# Shaping a nanobody against a clostridial calycin

The target is a calycin from Clostridia, possibly one domain of a larger protein. Its binding site lies mostly on β-strands and mixes hydrophobic side chains with polar and charged ones.

Target sequence: MEVKINIQTIQYNEYGERNVIKVKATGTLYEKKDNTYVLYKEKEDGKETTTSIKIESNKVTIKRFGEINSTMIFKTNQTINSNYATPQGMFVVETKTTKLNIENKEDIIIDIDYDIQIMDMFRGRNIIKINIYNYSV

Starting nanobody: QVQLVESGGGLVQPGGSLRLSCAASGFTFHLSDMNWYRQVPGQGLEWVTSISTNGRTKYADSVKGRFTVSRDNPKSTVSLQMNSLKPEDTGVYYCMALLAGFFIYLHWGQGTQVTVSS

Here is the predicted structure of the unmutated complex.
């Protein structure tokens, strides 16, 4: 099923400074073994990235495939360590999900509040709202 | 495509100065934290300095008072003014862009060599 995806991230850095990041895409929604999957592609300056959002009852898994592959996992009150491979080495990404809300009806609304730390490079908090729908706005 | 191109490296005497530049393209520069790292021979990457999207700066203790980082969002450039250079500042300097939102966008430049030697 074709869907539209809107993602808003409110990011707070370690200094408390606030930034808003918005993403719009068109993708495909399908269901498999009681899980919902949303797949979409992005193209930035000729490079294509594919994103997969797996929606379970109390867990969201986001995988990206491109020049760099990554996996992020969100589950309330869980700290997850993920590896991020770059030409300069492997970096550990730590996420701690403090709130996860999933409304999976005709529209899908996902709210995620989490702390993120990328080794000694970045510390912050992200508040994400994902809207997945199949109508024009 | 994402590109980060460092320039301004070279050979300089102890006590001298260099200004590094990093030209960025292919991503949302104004939403990215910008960083300088250096690779010293025989050691891993060492963080040097960061500048946030709003211009807040942070420095490693080894470079405080000698190095100044700045950014020009309209021109998509970040600069590193290095003063009072020491032999231990020798290394390959990398510009790194980081946006740690819904996705992690982490991009490295190719590096520019800085050599501090008499």
């Amino acid at each position: 099923m074709e869907v539209k995806i809107n993602i808003q991230t409110i990011q707070y850095n370690e200094y408390g400074e606030r930034n808003v990041i918005k993403v719009k895409a068109t993708g495909t929604l399908y269901e498999k073994k009681d899980n919902t999957y949303v797949l979409y592609k992005e193209k930035e300056d000729g490079k294509e990235t594919t994103t997969s959002i797996k929606i379970e009852s109390n867990k969201v898994t986001i995988k990206r495939f491109g020049e760099i592959n990554s996996t992020m996992i969100f589950k309330t009150n869980q700290t997850i360590n993920s590896n991020y491979a770059t030409p300069q080495g492997m970096f550990v990404v730590e996420t701690k999900t403090t709130k996860l809300n999933i409304e999976n009806k005709e529209d899908i609304i996902i709210d995620i509040d989490y702390d993120i730390q990328i080794m000694d490079m970045f510390r912050g908090r992200n508040i994400i709202k994902i809207n997945i729908y199949n109508y024009s706005v | 495509q994402v590109q980060l191109v460092e320039s301004g490296g070279g050979l300089v005497q102890p006590g001298g100065s260099l200004r590094l530049s990093c030209a960025a393209s292919g991503f949302t520069f104004h939403l990215s934290d910008m960083n300088w790292y250096r690779q010293v021979p025989g050691q891993g990457l060492e963080w040097v300095t960061s500048i946030s999207t709003n211009g807040r700066t942070k420095y490693a203790d080894s470079v405080k008072g000698r190095f100044t980082v700045s950014r020009d969002n309209p021109k998509s450039t970040v600069s590193l003014q290095m003063n009072s250079l020491k032999p231990e500042d020798t290394g390959v300097y990398y510009c790194m862009a980081l946006l740690a939102g819904f996705f992690i966008y982490l991009h490295w430049g190719q590096g520019t060599q800085v050599t501090v030697s008499s």

Every structure and outcome here is computed, and none rests on a binding measurement. Numbering is sequential along each chain, not by an antibody scheme, and residues are the nanobody's unless labelled as the target's.

At the start, CDR2 makes polar contacts with target E14, E17 and N19, while CDR3 supplies most of the hydrophobic packing. Each round applies its swaps to the template, the best design so far, and is judged against it.

## Round 1: F27L and L99I

With F27L in CDR1 and L99I in CDR3, predicted binding is essentially unchanged. Position 27 loses a marginal contact with target D45, and isoleucine at 99 only grazes target I21, where leucine packed. Neither contact appears decisive, and the starting design remains the template.

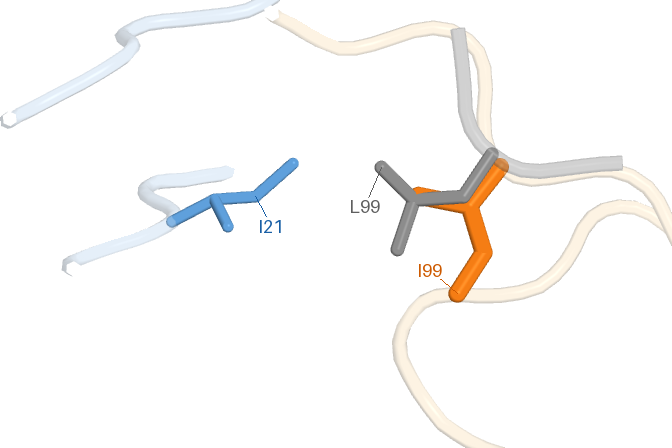
L99I beside target I21, with the old side chain gray, the new one orange and the target blue. These views use one predicted model apiece and draw its polar contacts as dashes; the text goes by what most predictions agree on, which may be fewer bonds.

## Round 2: L31D and S32H

The CDR1 swaps L31D and S32H leave predicted binding about the same and are not kept. L31 rested against target I21, whereas aspartate just reaches target N19. Neither residue at 32 makes a lasting contact. Elsewhere, T53 loses a hydrogen bond to target N19 and W108 gains one to target Q88, changes that may offset each other.

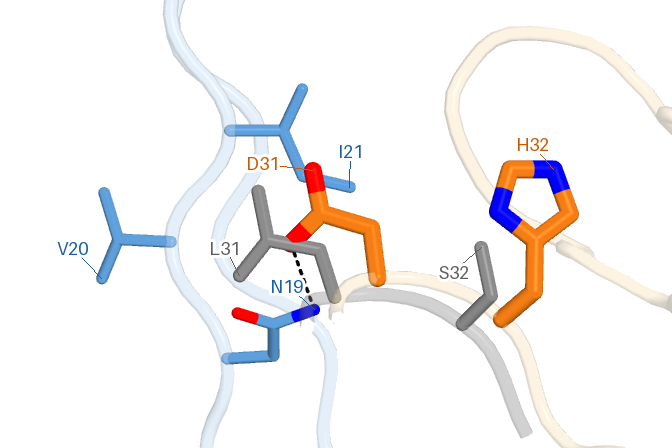
L31D and S32H with target N19, V20 and I21.

## Round 3: R56D and T57V

Predicted affinity decreases with R56D and T57V in CDR2, so the template stays. Aspartate at 56 still packs against target Y15, but replaces a salt bridge to target E17 with a like charge, a plausible source of repulsion. Valine also drops the light contact T57 made with target Y15.

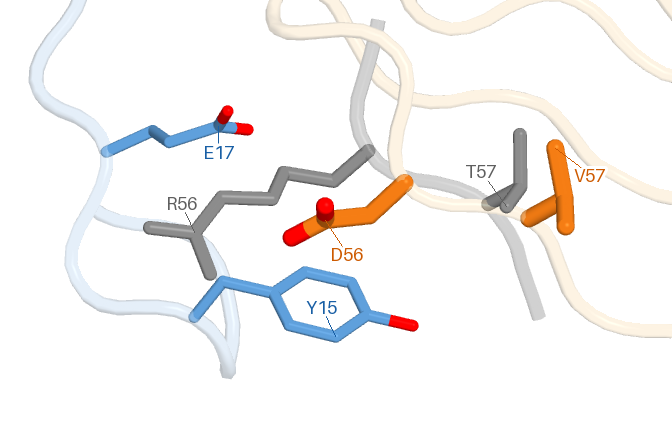
R56D and T57V with target Y15 and E17.

## Round 4: K58R, L98G and L106R

Combining K58R in CDR2 with L98G and L106R in CDR3 greatly reduces predicted binding. In the template, which is retained, K58 pairs with target E14, L98 sits against target I118, M121 and F122, and L106 skims target Y84 and M121. The variant cannot be placed reliably on the target, so lost hydrophobic packing is only a possible explanation.

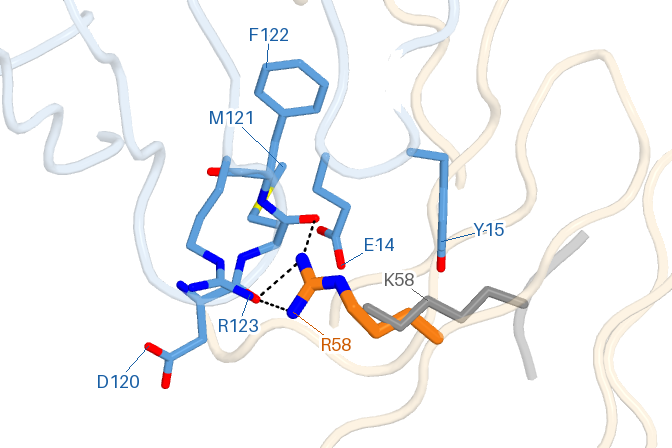
K58R with target E14, Y15 and D120 through R123.

## Round 5: F102E and F103W

The design carrying F102E and F103W in CDR3 underperforms in silico and is set aside. Position 102 trades packing against target I7, I62, I128 and I130 for a salt bridge to target R64. W103 keeps its predecessor's contact with target R64 and adds target I62 and I128. These gains apparently cannot replace a ring among the isoleucines.

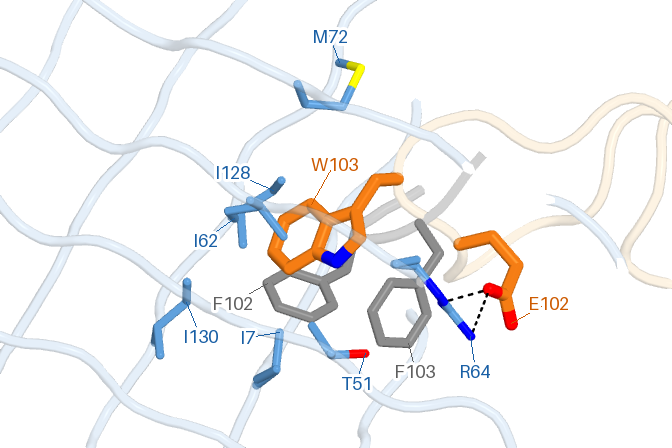
F102E and F103W near target I7, I62, R64 and I128, with the old binder laid onto the new pose.

## Round 6: N54G and G101F

Predicted affinity increases greatly with N54G in CDR2 and G101F in CDR3, and both enter the template. F101 keeps the backbone hydrogen bond to target Y114 and adds packing against target T9, Q11 and I21, surface that glycine has no side chain to cover. At 54, packing against target E17 becomes a backbone hydrogen bond. Either swap, or both, could supply the gain.

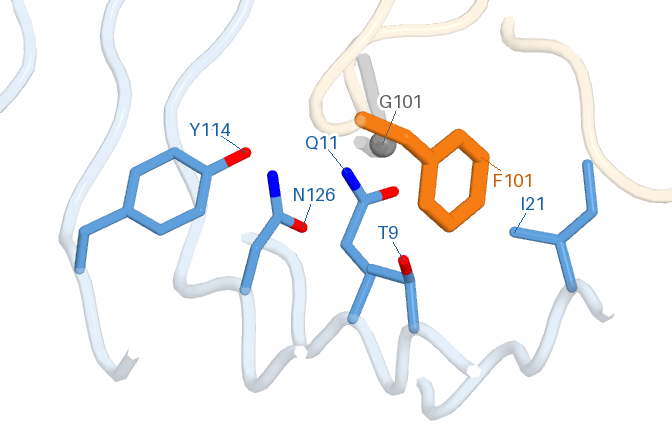
G101F with target T9, Q11, I21, Y114 and N126.

## Round 7: A100L and F101M

With A100L and F101M in CDR3, predicted binding is sharply reduced, and the template stands. Leucine reaches target I118 but loses alanine's backbone hydrogen bond to target N126. Methionine retains target I21 while giving up target T9, Q11 and Y114. This stretch may fit best with a small residue followed by a flat ring.

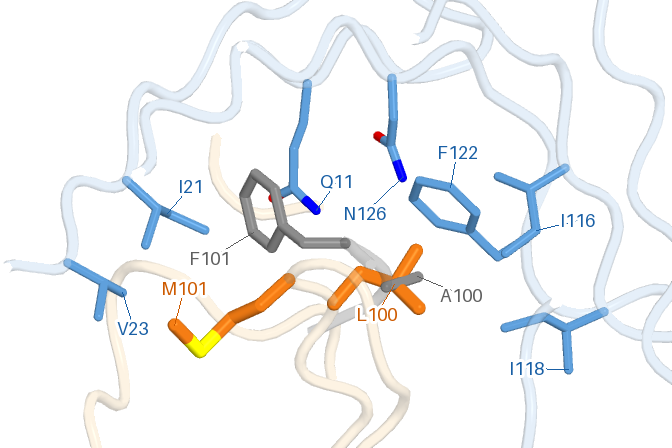
A100L and F101M near target Q11, I21, I118, F122 and N126.

## Round 8: T57S, Y105E and L106M

Together, T57S in CDR2 and Y105E and L106M in CDR3 improve predicted binding, and all are carried forward. S57 newly brushes target Y15, position 105 stays at the fringe of target R64 and Y84, and M106 covers target Y84 and F91 as leucine did. Elsewhere, K58 gains a hydrogen bond to the backbone of target D120. The swapped residues' own contacts do not explain the gain.

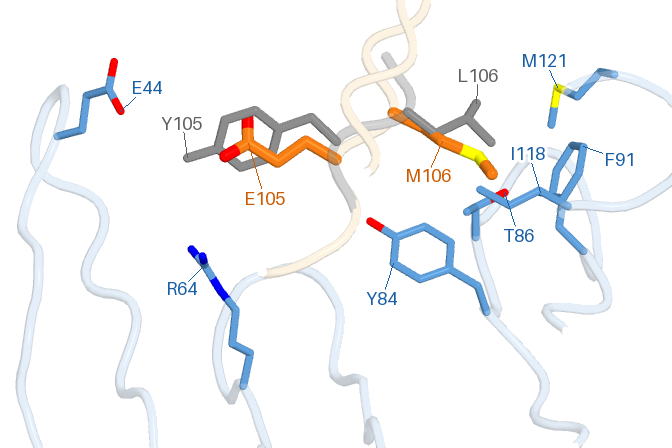
Y105E and L106M near target E44, R64, Y84 and F91.

## Round 9: L31H, S52H and M106N

Swapping L31H, S52H and M106N, one in each CDR, causes a large decrease in predicted affinity, and none is kept. H31 adds hydrogen bonds to target N19, but H52 loses serine's bond to target E17, and T53 loses its bonds to target E17 and N19. Histidine at 52 may crowd this network. N106 still meets target Y84 and F91, though an amide probably suits those rings less than methionine does.

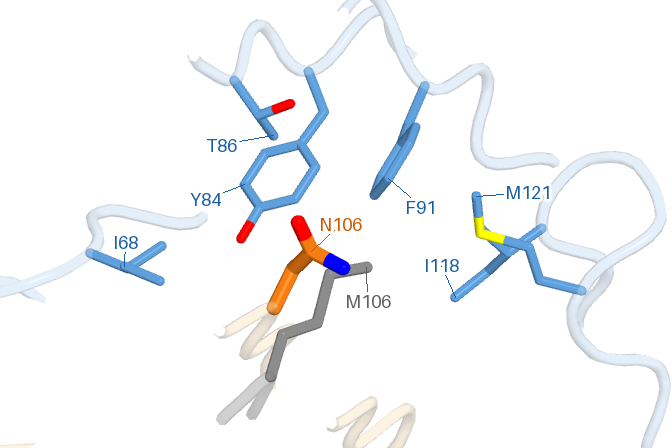
M106N near target Y84, T86 and F91.

## Round 10: L98F and M106R

The CDR3 pair L98F and M106R underperforms by a wide margin in silico, leaving the template in place. F98 keeps target I118 and F122, but both it and M96 lose target M121. R106 gains a hydrogen bond to target T86 and stops packing against target Y84. Extra bulk, a charge beside hydrophobic surface, or both may be responsible.

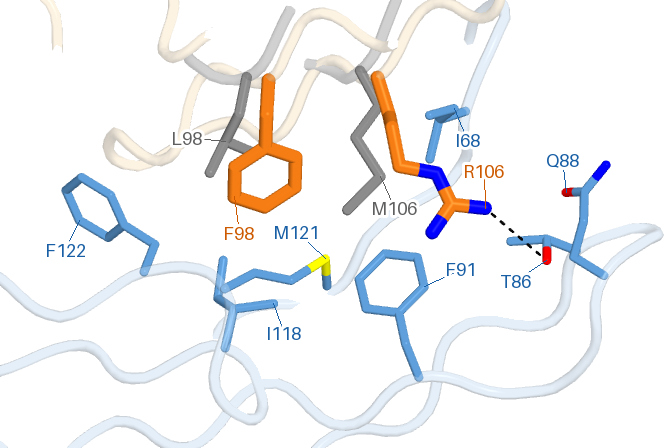
L98F and M106R near target T86, F91, I118, M121 and F122.

## Round 11: R56G and E105R

Predicted binding is improved by R56G in CDR2 and E105R in CDR3, and the template takes both. Where glutamate made only glancing contacts, R105 packs against target E44 and forms a salt bridge with it. That pairing may outweigh both the nearby like charge of target R64 and the loss of R56's packing against target Y15, though glycine could also contribute.

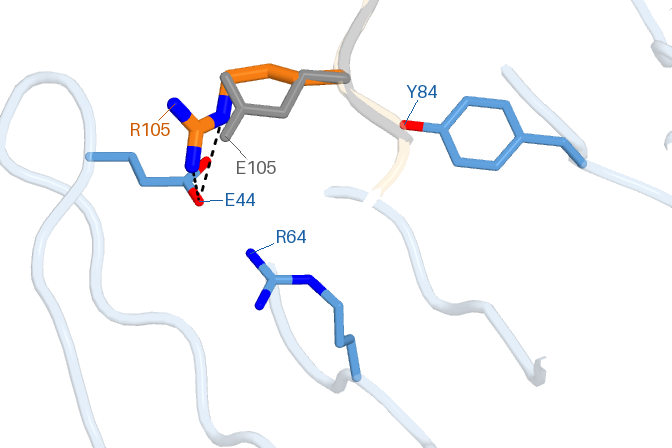
E105R with target E44, R64 and Y84.

## Round 12: G56W and L98D

G56W in CDR2 and L98D in CDR3 strongly reduce predicted binding and are discarded. Tryptophan packs against target Y15 and E17, which glycine hardly reached. Aspartate at 98, however, keeps only target M121, losing target I118 and F122. The cost of stripping water from a carboxylate in this hydrophobic patch is a likely cause.

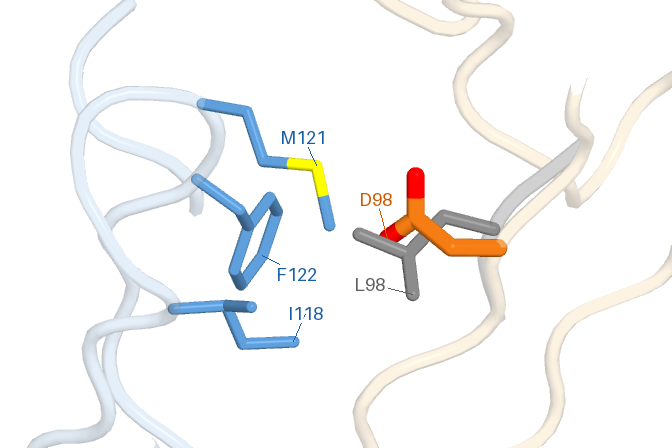
L98D with target I118, M121 and F122.

## Round 13: D33L and G56R

With D33L in CDR1 and G56R in CDR2, predicted affinity decreases, so neither is adopted. L33 adds target M121 to aspartate's contact with target F122, and R56 regains target Y15. Yet framework W47 loses target D120 and M121, and K58 also loses target M121, suggesting that the new contacts displace existing ones.

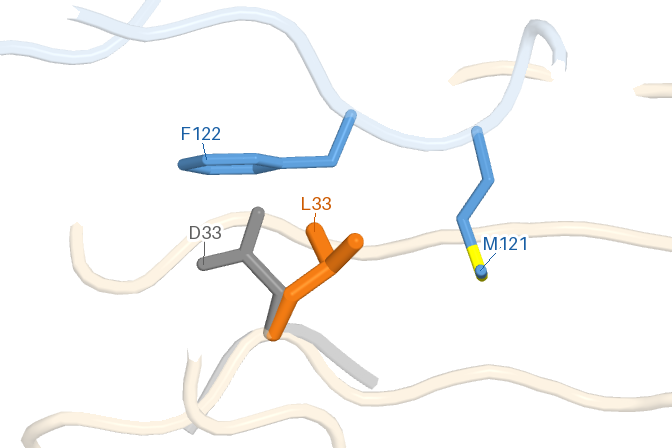
D33L with target M121 and F122.

## Round 14: S52T and G54H

The CDR2 swaps S52T and G54H lower predicted affinity steeply, and the template holds. Threonine preserves serine's contacts with target Y15 and E17, while histidine replaces glycine's backbone hydrogen bond to target E17 with packing. Framework Y37 and L45 also lose contacts, which hints that added bulk in CDR2 shifts how the nanobody sits.

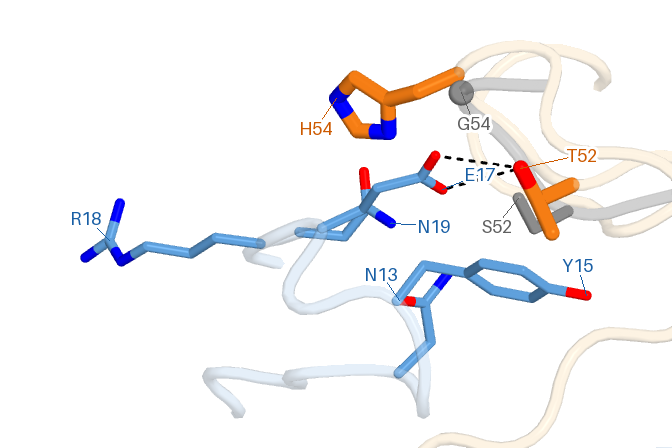
S52T and G54H with target N13, Y15, E17, R18 and N19.

## Round 15: L31F and S57T

A variant with L31F in CDR1 and S57T in CDR2 underperforms in silico and is dropped. Leucine packed against target N19, but phenylalanine only skims target N19 and V20, and T53 also stops packing there. Position 57 touches target Y15 lightly either way, so a poorer fit at 31 is the more visible explanation.

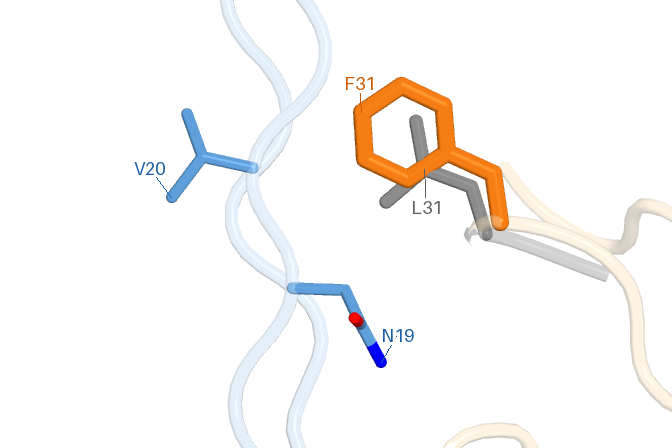
L31F with target N19 and V20.

## Round 16: G55A and K58L

Predicted binding is reduced by G55A and K58L in CDR2, and the template is retained. Position 55 stays marginal to target E17. Leucine at 58 loses lysine's salt bridge to target E14, its hydrogen bond to the backbone of target D120 and its packing against target M121, which probably accounts for the decline.

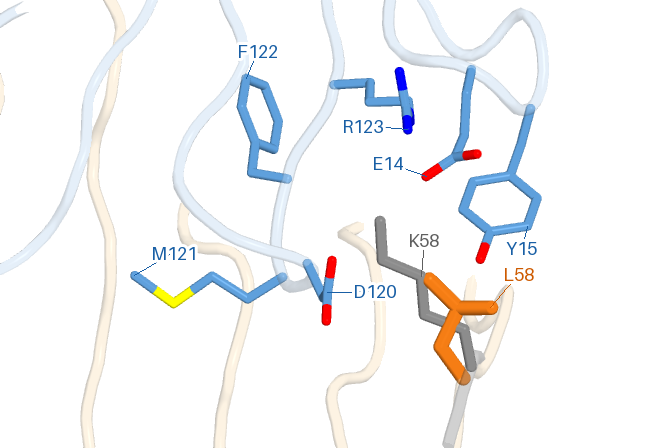
K58L near target E14, Y15, D120 and M121.

## The resulting design

The best design is the template from round 11, which far outperforms the start in silico. It carries N54G, R56G, T57S, G101F, Y105R and L106M.

Final nanobody: QVQLVESGGGLVQPGGSLRLSCAASGFTFHLSDMNWYRQVPGQGLEWVTSISTGGGSKYADSVKGRFTVSRDNPKSTVSLQMNSLKPEDTGVYYCMALLAFFFIRMHWGQGTQVTVSS

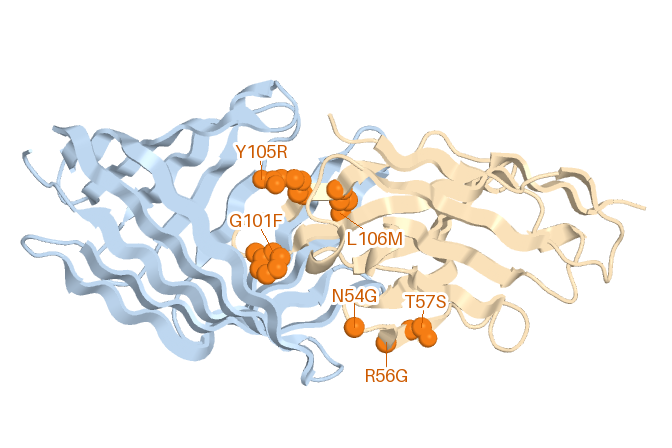
The final complex, with the target pale blue, the nanobody pale orange and side chains that differ from the start as orange spheres.

## What the target wants from a binder

Because swaps always come in groups, preferences at single positions are inferences. The predictions favor a largely hydrophobic CDR3: leucine at 98 against target I118, M121 and F122, a small residue at 100, phenylalanine at 101 over target T9, Q11 and I21, and another at 102 against target I7 and I128. Methionine suits 106 beside target Y84 and F91, and arginine at 105 can reach target E44. I104 and framework Y37, W47 and W108 add packing but are never varied.

In CDR2, the predictions favor compact residues that hydrogen-bond around target E17 and N19, namely S52, T53 and G54, with lysine at 58 for target E14 and D120. Position 56 needs no side chain.

The predictions disfavor designs that replace L98, put charged or polar groups at 102 or 106, place an acid at 56 beside target E17, or add bulk at 52, 54 or 100. A new contact tends to be a poor trade when established packing or hydrogen bonds are lost with it.